Recognition of the bacterial endoribonuclease YbeY by a nanobody

The nanobody covers a patch of YbeY made up of the end of a helix, part of a β-sheet and an adjoining loop. This surface mixes aromatic rings with acidic and basic side chains. All structures and binding outcomes described here come from computed models of the complex, not from measurement.

Target sequence: MITINVEQSVLKDEQKLPKDLIMHVQEAVNGTVPMKKDGVIEVAFVSEAHIQRLNRTHRGKDTITDVLSFEYPDQKDIIGDVAICYNQAKRQAQEGILKEVVDLLVHGILHVLGYDHEKSGQDKLMFSLQDKIVDLLL

Starting nanobody: QVQLQESGGGLVQAGGSLRLSCAASGSNISDSDMGWYRQAPGKQREFVAISERGGTDYAGSVKGRFTISRDNAKNTVYLQMNSLEPEDTAVYYCNVIQGHYKYWGQGTQVTVSA

Modelled complex:
């Protein structure tokens, strides 16, 4: 079972995810994903400069990206974190910013839980789980 | 797998200095991002300083007072803390990022008395 903490104080009030939506994301993940881990996943919205720095150092790309995730393999309480760039999400959104941010959030959580869309055969599993979870929320 | 051990914390009077060390084992950290974070009682863990390939960065509240540095031969990162204030009281953690993983130390307590 996972708990999701979202730090979004850098966002304007109208940009923030509602607390009940964050709870529904947590419930949908716990109900849909075959559970492998217990703990807290910390989510933060970060600047373009910050996520570009993370992407350069850890993915070998010096570009702004939408979401990055990190596992904490030997921690008991916090098991990983997700960084989301709101401005990049806004630029790429096709069905509204809220849906885009929720998609990125669910995507990042699945990565913390060990799913990887870049390995053969795992991309369809991960996107299928992501789609199921997002469908429960919208 | 990286294992991190912080040391150098303690009790110090306001205006004093401390130097924290974070020794890494299990992997070479010379080309990894290393950071210092802190957590005061009842608060969330907050960023303090980072040493990365492109340089260093600091939280605004510590800039000019704290300095992060490395000794790659010792596989160790340091945090020099000067002009300490009671508000700097916290457990200080180091971390390293390698690939998709972040590794954390167990922390070292810093207490700054008025």
């Amino acid at each position: 079972m996972i708990t999701i903490n979202v730090e979004q104080s850098v966002l304007k009030d109208e940009q923030k995810l509602p607390k009940d939506l964050i709870m529904h994301v947590q419930e949908a993940v716990n109900g849909t994903v075959p559970m492998k881990k217990d703990g807290v996943i910390e989510v933060a919205f970060v600047s373009e400069a910050h996520i570009q720095r993370l992407n350069r150092t850890h993915r070998g790309k010096d570009t702004i990206t939408d979401v990055l995730s990190f596992e904490y393999p030997d921690q008991k309480d916090i098991i990983g974190d997700v960084a989301i760039c709101y401005n990049q999400a806004k630029r790429q959104a096709q069905e509204g910013i809220l849906k885009e941010v929720v998609d990125l959030l669910v995507h990042g959580i699945l990565h913390v839980l060990g799913y990887d869309h870049e390995k053969s055969g795992q991309d369809k599993l991960m996107f299928s789980l992501q789609d199921k979870i997002v469908d429960l929320l919208l | 797998q990286v294992q991190l051990q912080e040391s150098g914390g303690g009790l110090v009077q306001a205006g004093g200095s401390l130097r924290l060390s974070c020794a890494a084992s299990g992997s070479n950290i010379s080309d990894s991002d290393m950071g210092w974070y802190r957590q005061a009682p009842g608060k969330q863990r907050e960023f303090v300083a980072i040493s990365e390939r492109g340089g260093t960065d600091y939280a605004g509240s510590v800039k000019g007072r704290f300095t992060i540095s490395r000794d790659n031969a010792k596989n160790t990162v340091y945090l020099q803390m000067n002009s300490l204030e009671p508000e700097d009281t916290a457990v200080y953690y180091c971390n390293v990022i390698q690939g998709h993983y972040k590794y954390w130390g167990q922390g070292t307590q810093v207490t700054v008395s008025a």

Residues are numbered sequentially along each chain, without an antibody numbering scheme. At the outset, CDR3 runs alongside target residues Phe70 to Pro73, while CDR1 and CDR2 reach the target's Arg53, Thr57 and His58. Every mutation is in the nanobody, and each variant is compared with the parent, the best design up to that point.

1. Gly99→Pro is predicted to leave binding about the same. This CDR3 glycine only grazes the target's Phe70, and proline just as lightly brushes the target's His58. The loop appears to tolerate the rigid ring without profiting from it, and the parent stays.

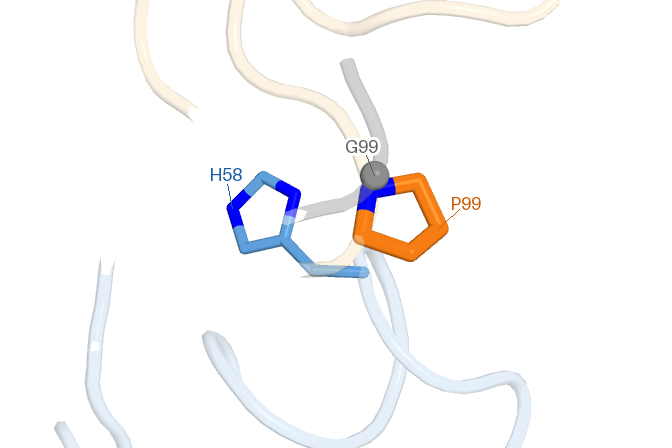
Gly99→Pro near target His58, with the old side chain in gray, the new one in orange and target residues in blue. Here and below, any dashes link polar atoms that lie close in one sampled model; a bond that most other predictions lack is treated as absent in the text.

2. Gly99→Trp is predicted to diminish binding sharply. Glycine's slight contact with target Phe70 gives way to a complex that cannot be modelled with confidence. Since proline is tolerated, the likely difficulty is the bulk of the indole. Glycine is kept.

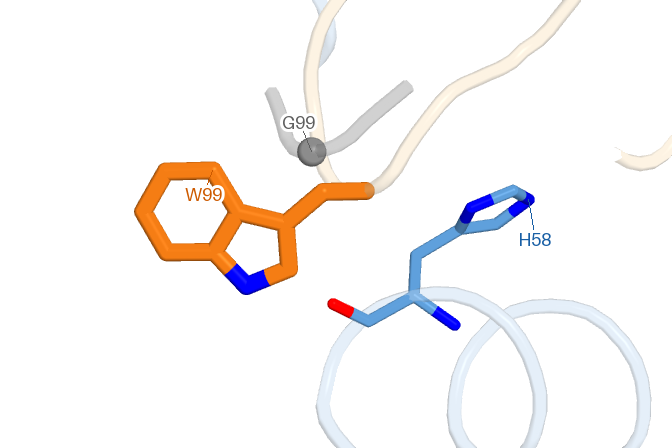
Gly99→Trp, laid onto the parent's pose, near target His58.

3. With Lys102→Val, predicted binding falls steeply. The CDR3 lysine lies against the target's Phe70, Tyr72 and Asp81, forms a salt bridge with Asp81, and makes a backbone hydrogen bond with target Glu71. Short, uncharged valine cannot supply that ion pair, and no reliable pose emerges. Lysine stays.

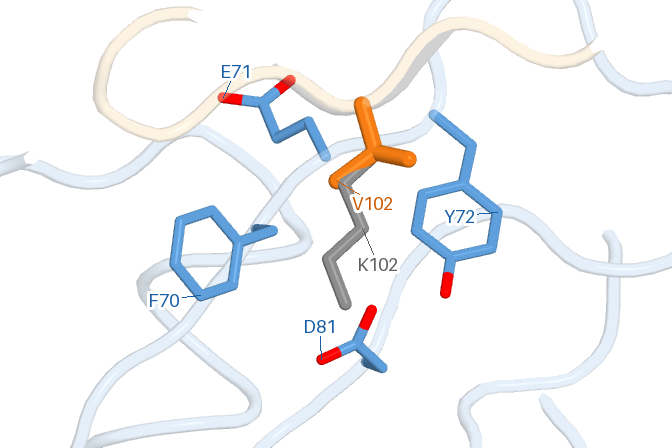
Lys102→Val, laid onto the parent's pose, with target Phe70, Glu71, Tyr72 and Asp81.

4. Arg53→Pro/His100→Lys is predicted to boost binding. Nanobody position 53, in CDR2, has no lasting contact with the target as either residue. In CDR3, Lys100 keeps histidine's backbone hydrogen bond to target Glu71 and adds a salt bridge to its carboxylate. That is a plausible source of the gain, although the two mutations are not tested apart. Both pass into the new parent.

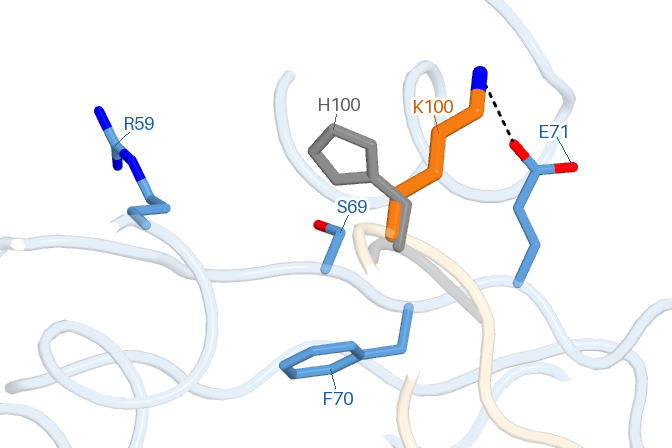
His100→Lys with target Arg59, Ser69, Phe70 and Glu71.

5. Ile97→Gln/Lys102→Leu causes a large predicted loss of binding, with no dependable pose. Both parent residues rest on the target's Phe70. Glutamine makes one of these CDR3 positions polar, while leucine removes the charge that pairs with target Asp81. Either could be responsible, and neither is kept.

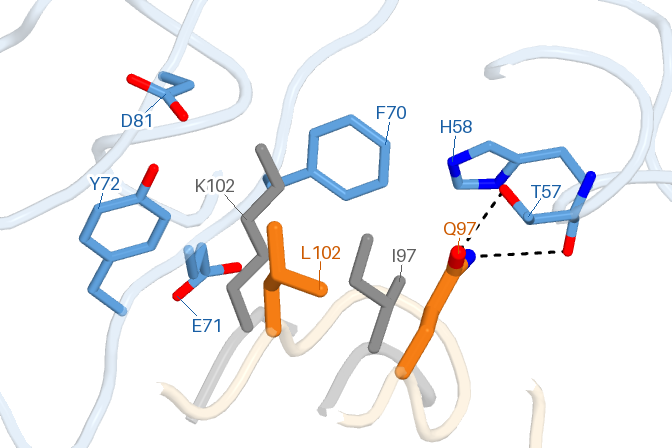
Ile97→Gln/Lys102→Leu with target Thr57, His58, Phe70, Glu71, Tyr72 and Asp81.

6. Asp57→Glu makes little difference to predicted binding. Both acids at this CDR2 position form a salt bridge with the target's Arg53. The longer glutamate also packs against that arginine, to no evident benefit, so aspartate remains.

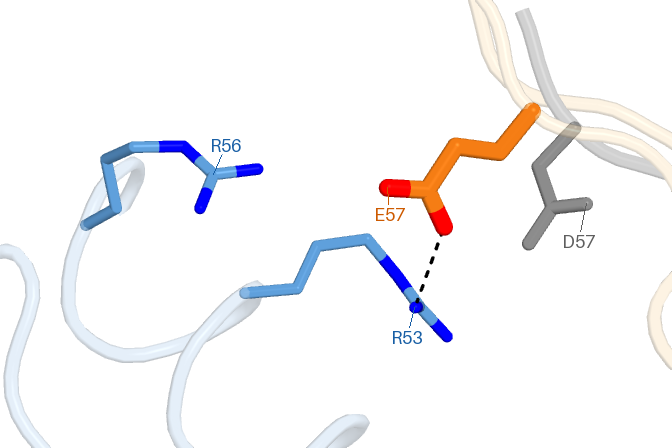
Asp57→Glu with target Arg53 and Arg56.

7. Tyr101→Asn is predicted to diminish binding. The CDR3 tyrosine spans the target's Glu71 and Pro73, whereas asparagine touches only Pro73. A broad aromatic ring probably covers this surface better than a small amide, and tyrosine is retained.

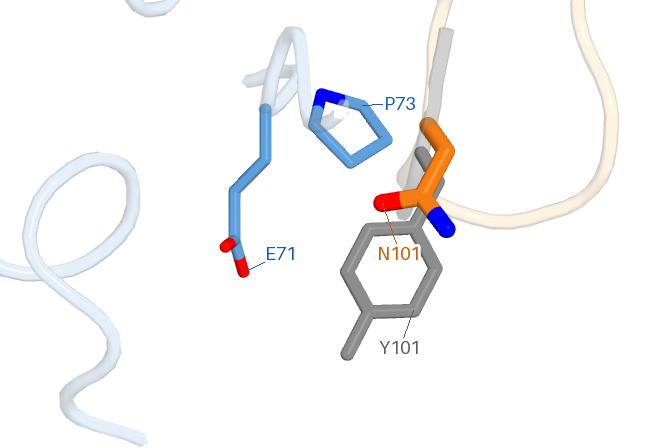
Tyr101→Asn with target Glu71 and Pro73.

8. For Asp33→Arg, the prediction is much weaker binding. The CDR1 aspartate sits against the target's Thr57 and hydrogen-bonds to it, but arginine yields no trustworthy pose. A long cation may be hard to fit beside this arginine-rich part of the target. The parent is unchanged.

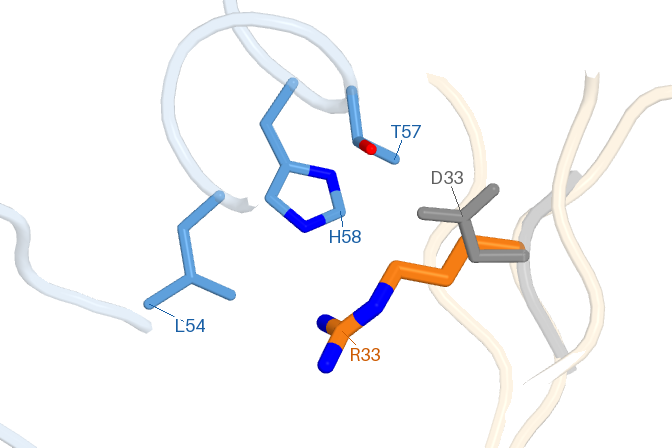
Asp33→Arg, laid onto the parent's pose, with target Leu54, Thr57 and His58.

9. Glu52→Asn is predicted to boost binding. The CDR2 glutamate packs on the target's Arg53, pairs with Arg56 and hydrogen-bonds to Thr57, whereas asparagine simply rests against Thr57. Elsewhere, nanobody Asp57 gains packing on target Arg53, and nanobody Lys100 on target Glu71. The shorter, neutral side chain may let the surfaces settle together, outweighing the lost salt bridge. This variant becomes the parent.

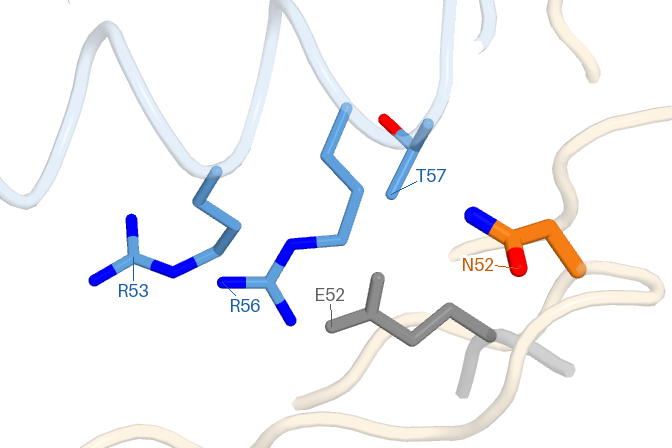
Glu52→Asn with target Arg53, Arg56 and Thr57.

10. Ser32→Asn leaves predicted binding essentially level. Neither side chain at this CDR1 position engages the target consistently. Nanobody Lys102 picks up packing against target Asp81, but without a clear advantage, and serine stays.

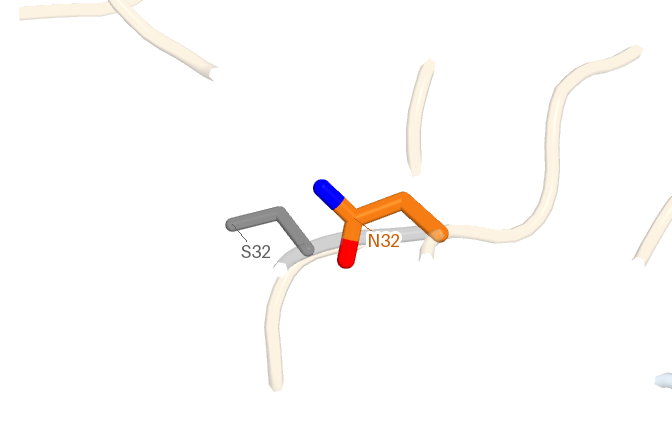
Ser32→Asn, with no target residue near enough to be drawn.

11. Lys102→Arg is predicted to diminish binding greatly. Arginine preserves the packing on target Phe70 and Tyr72, the backbone bond to Glu71 and the salt bridge to Asp81. The nanobody's framework Trp104 even gains a hydrogen bond to target Tyr72. These contacts do not explain the loss, though the broader guanidinium group may fit less well. Lysine is kept.

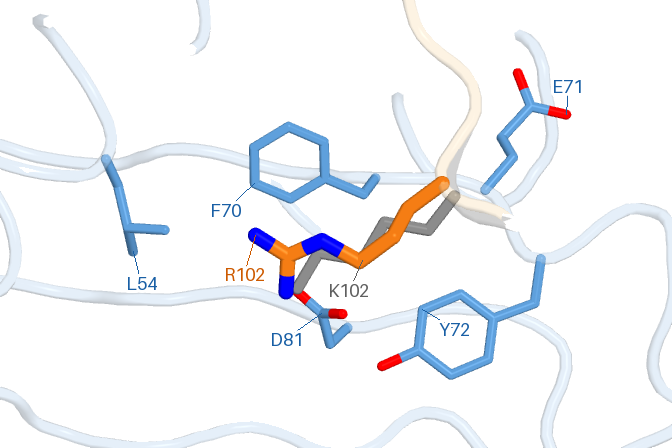
Lys102→Arg with target Leu54, Phe70, Glu71, Tyr72 and Asp81.

12. Asp33→Ala brings a predicted boost in binding. Aspartate packs on the target's Thr57 and hydrogen-bonds to the backbone of His58, while alanine merely skims the target's Arg53. The gains lie in CDR2: nanobody Ile50 now packs on target His50 and Leu54, and nanobody Asn52 bonds to the backbone of target Arg53, although nanobody Asp57 loses its packing on that arginine. A small side chain at position 33 seems to let CDR2 reseat against the helix. Alanine is carried forward.

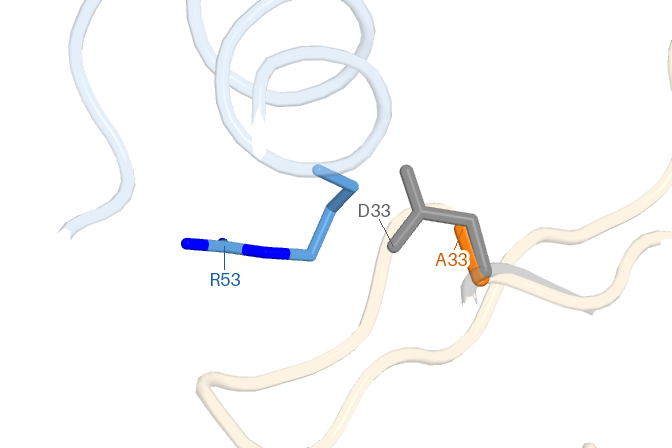
Asp33→Ala near target Arg53, with the earlier nanobody laid onto the new pose.

13. Under Lys102→Met, binding is predicted to drop markedly. Methionine reproduces the packing on target Phe70 and Tyr72 and the backbone bond to Glu71, but lacks the salt bridge to Asp81. Together with the arginine result, this suggests that the site needs both lysine's charge and its shape. The mutation is discarded.

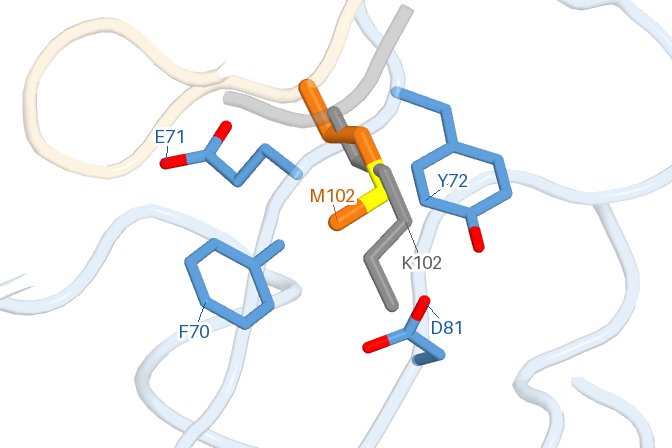
Lys102→Met with target Phe70, Glu71, Tyr72 and Asp81.

14. Asn52→Gly/Gly55→Ser is predicted to diminish binding. In the parent, Asn52 now hydrogen-bonds to the target's Arg53 and Asp62 and packs on Arg53 and Arg56, while Gly55 grazes Arg53. Both replacements only brush target Thr57. Despite some new contacts elsewhere, nanobody Ile50 loses its packing on target His50 and Leu54, and nanobody Pro53 on target Arg56. Either CDR2 mutation could loosen the hold on the helix, and neither is adopted.

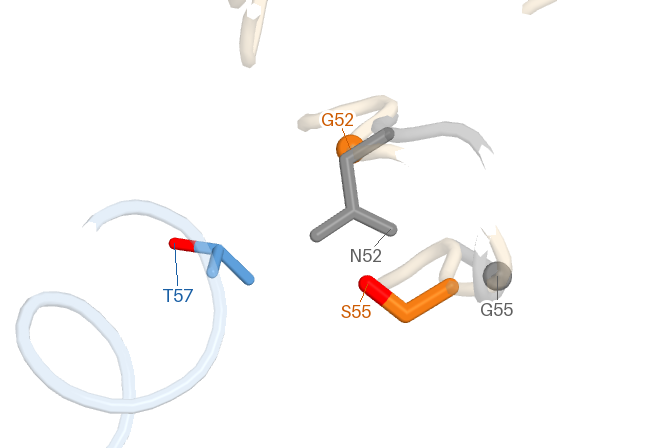
Asn52→Gly/Gly55→Ser near target Thr57, with the parent laid onto the new pose.

15. Asp57→Gln/Tyr101→Lys severely weakens predicted binding and leaves the pose uncertain. Nanobody Asp57 by now hydrogen-bonds to the target's Ser47 and the backbone of His50, and packs on Ala49 and His50. A carboxylate suits the start of a helix, where backbone NH groups are exposed. The variant gives up both this charge and the ring covering target Glu71 and Pro73, so the cost cannot be apportioned. The parent stands.

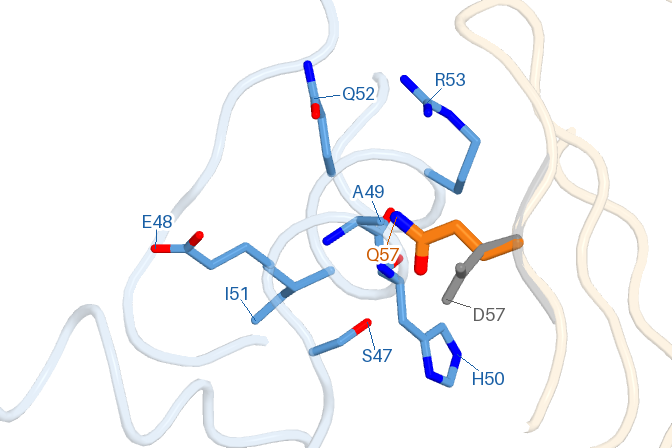
Asp57→Gln, laid onto the parent's pose, with target residues Ser47 through Arg53.

16. Gly55→Gln is predicted to diminish binding substantially. Where glycine hardly touches target Arg53, glutamine hydrogen-bonds to target Arg56. Nanobody Asp57 gains a salt bridge to target Arg53, and nanobody Ala33 meets target Thr57. However, the nanobody's Phe47 and Ile50 both lose target His50, and Ile50 also loses target Arg53. The new polar contacts apparently fail to repay the lost packing, and glycine stays.

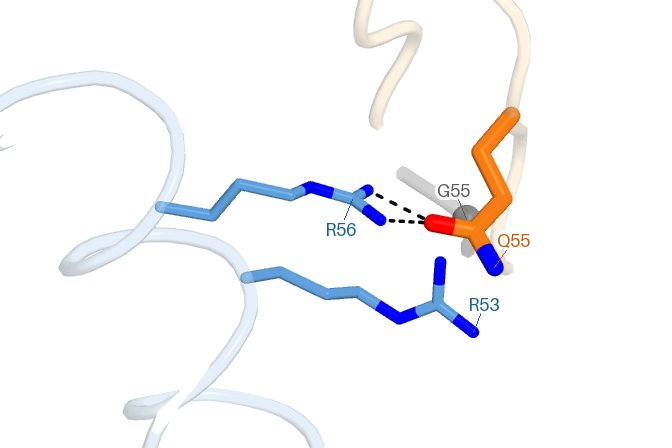
Gly55→Gln with target Arg53 and Arg56.

17. Asp31→Glu/Gly55→Phe gives far weaker predicted binding. In CDR1, aspartate's faint contact with target Arg56 disappears, while in CDR2 phenylalanine packs on that arginine. The pose shifts, moving nanobody Phe47 and Ile50 off target His50 and onto target Arg53 and Thr57, respectively. The resemblance to the glutamine variant suggests that a side chain at position 55 displaces CDR2, though Glu31 may contribute. Both mutations are dropped.

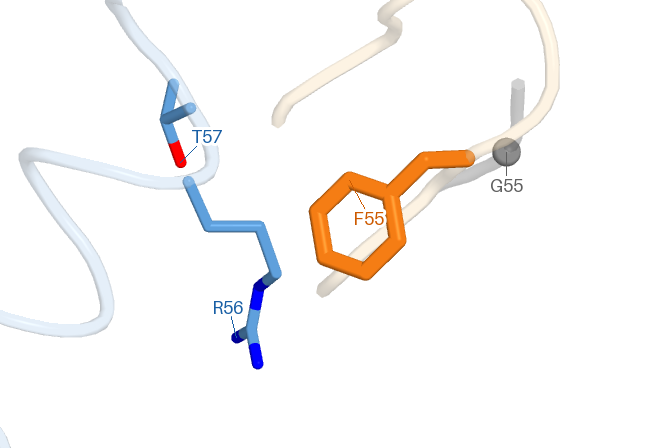
Gly55→Phe with target Arg56 and Thr57, the parent being laid onto the new pose.

18. Tyr103→Thr is predicted to diminish binding strongly. The CDR3 tyrosine packs on the target's Pro73, which threonine scarcely reaches. Aromatic faces stack well on proline rings, and the small side chain probably leaves this one uncovered. Tyrosine is retained.

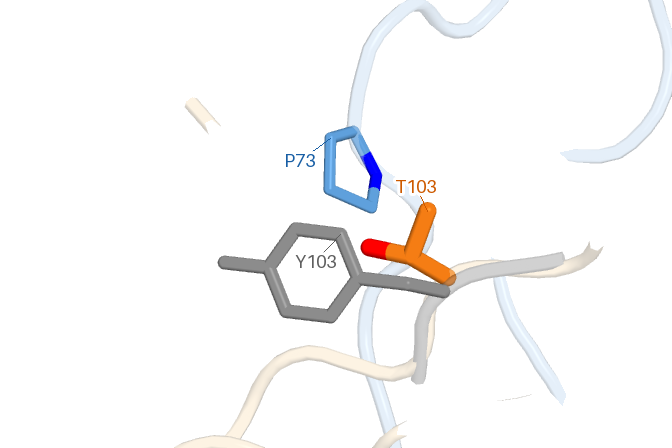
Tyr103→Thr with target Pro73.

The best design carries Asp33→Ala/Glu52→Asn/Arg53→Pro/His100→Lys. Its interface is modelled with confidence, and it is predicted to bind far better than the starting nanobody.

Final nanobody: QVQLQESGGGLVQAGGSLRLSCAASGSNISDSAMGWYRQAPGKQREFVAISNPGGTDYAGSVKGRFTISRDNAKNTVYLQMNSLEPEDTAVYYCNVIQGKYKYWGQGTQVTVSA

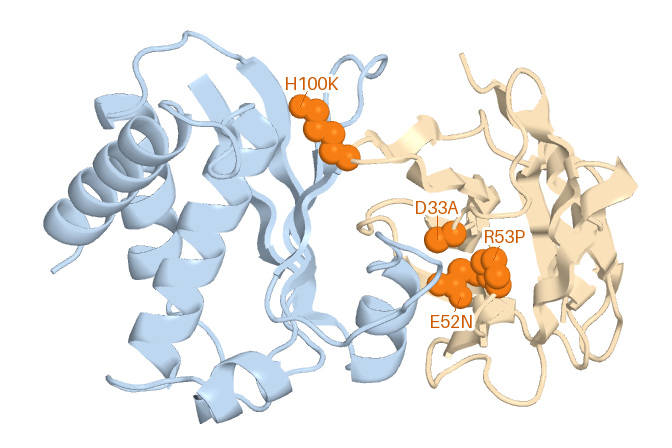
The whole final complex, with the target in pale blue, the nanobody in pale orange and side chains that differ from the start as orange spheres.

The predictions favor a binder that holds both the strand edge and the helix of YbeY. Along the strand, CDR3 makes backbone hydrogen bonds to target Glu71 and places two lysines: Lys100 pairs with Glu71, and Lys102 crosses the target's Phe70 and Tyr72 to reach Asp81. No substitute tried at position 102 serves, even arginine. Aromatic rings at nanobody positions 101 and 103 cover target Pro73, while nanobody Ile97 lies on target Leu54 and Phe70, and nanobody Trp104 on target Tyr72.

At the helix, the models favor hydrophobic packing by the nanobody's Phe47 and Ile50 around target His50, a compact amide at position 52 bonding to target Arg53 and Asp62, and an acid at position 57 near target Ser47. Nanobody Pro53 rests on target Arg56, and small residues are preferred at nanobody positions 33 and 55. The predictions argue against bulk at those two positions or at 99, against shrinking the CDR3 tyrosines, and against adding polar contacts at the expense of packing on the helix.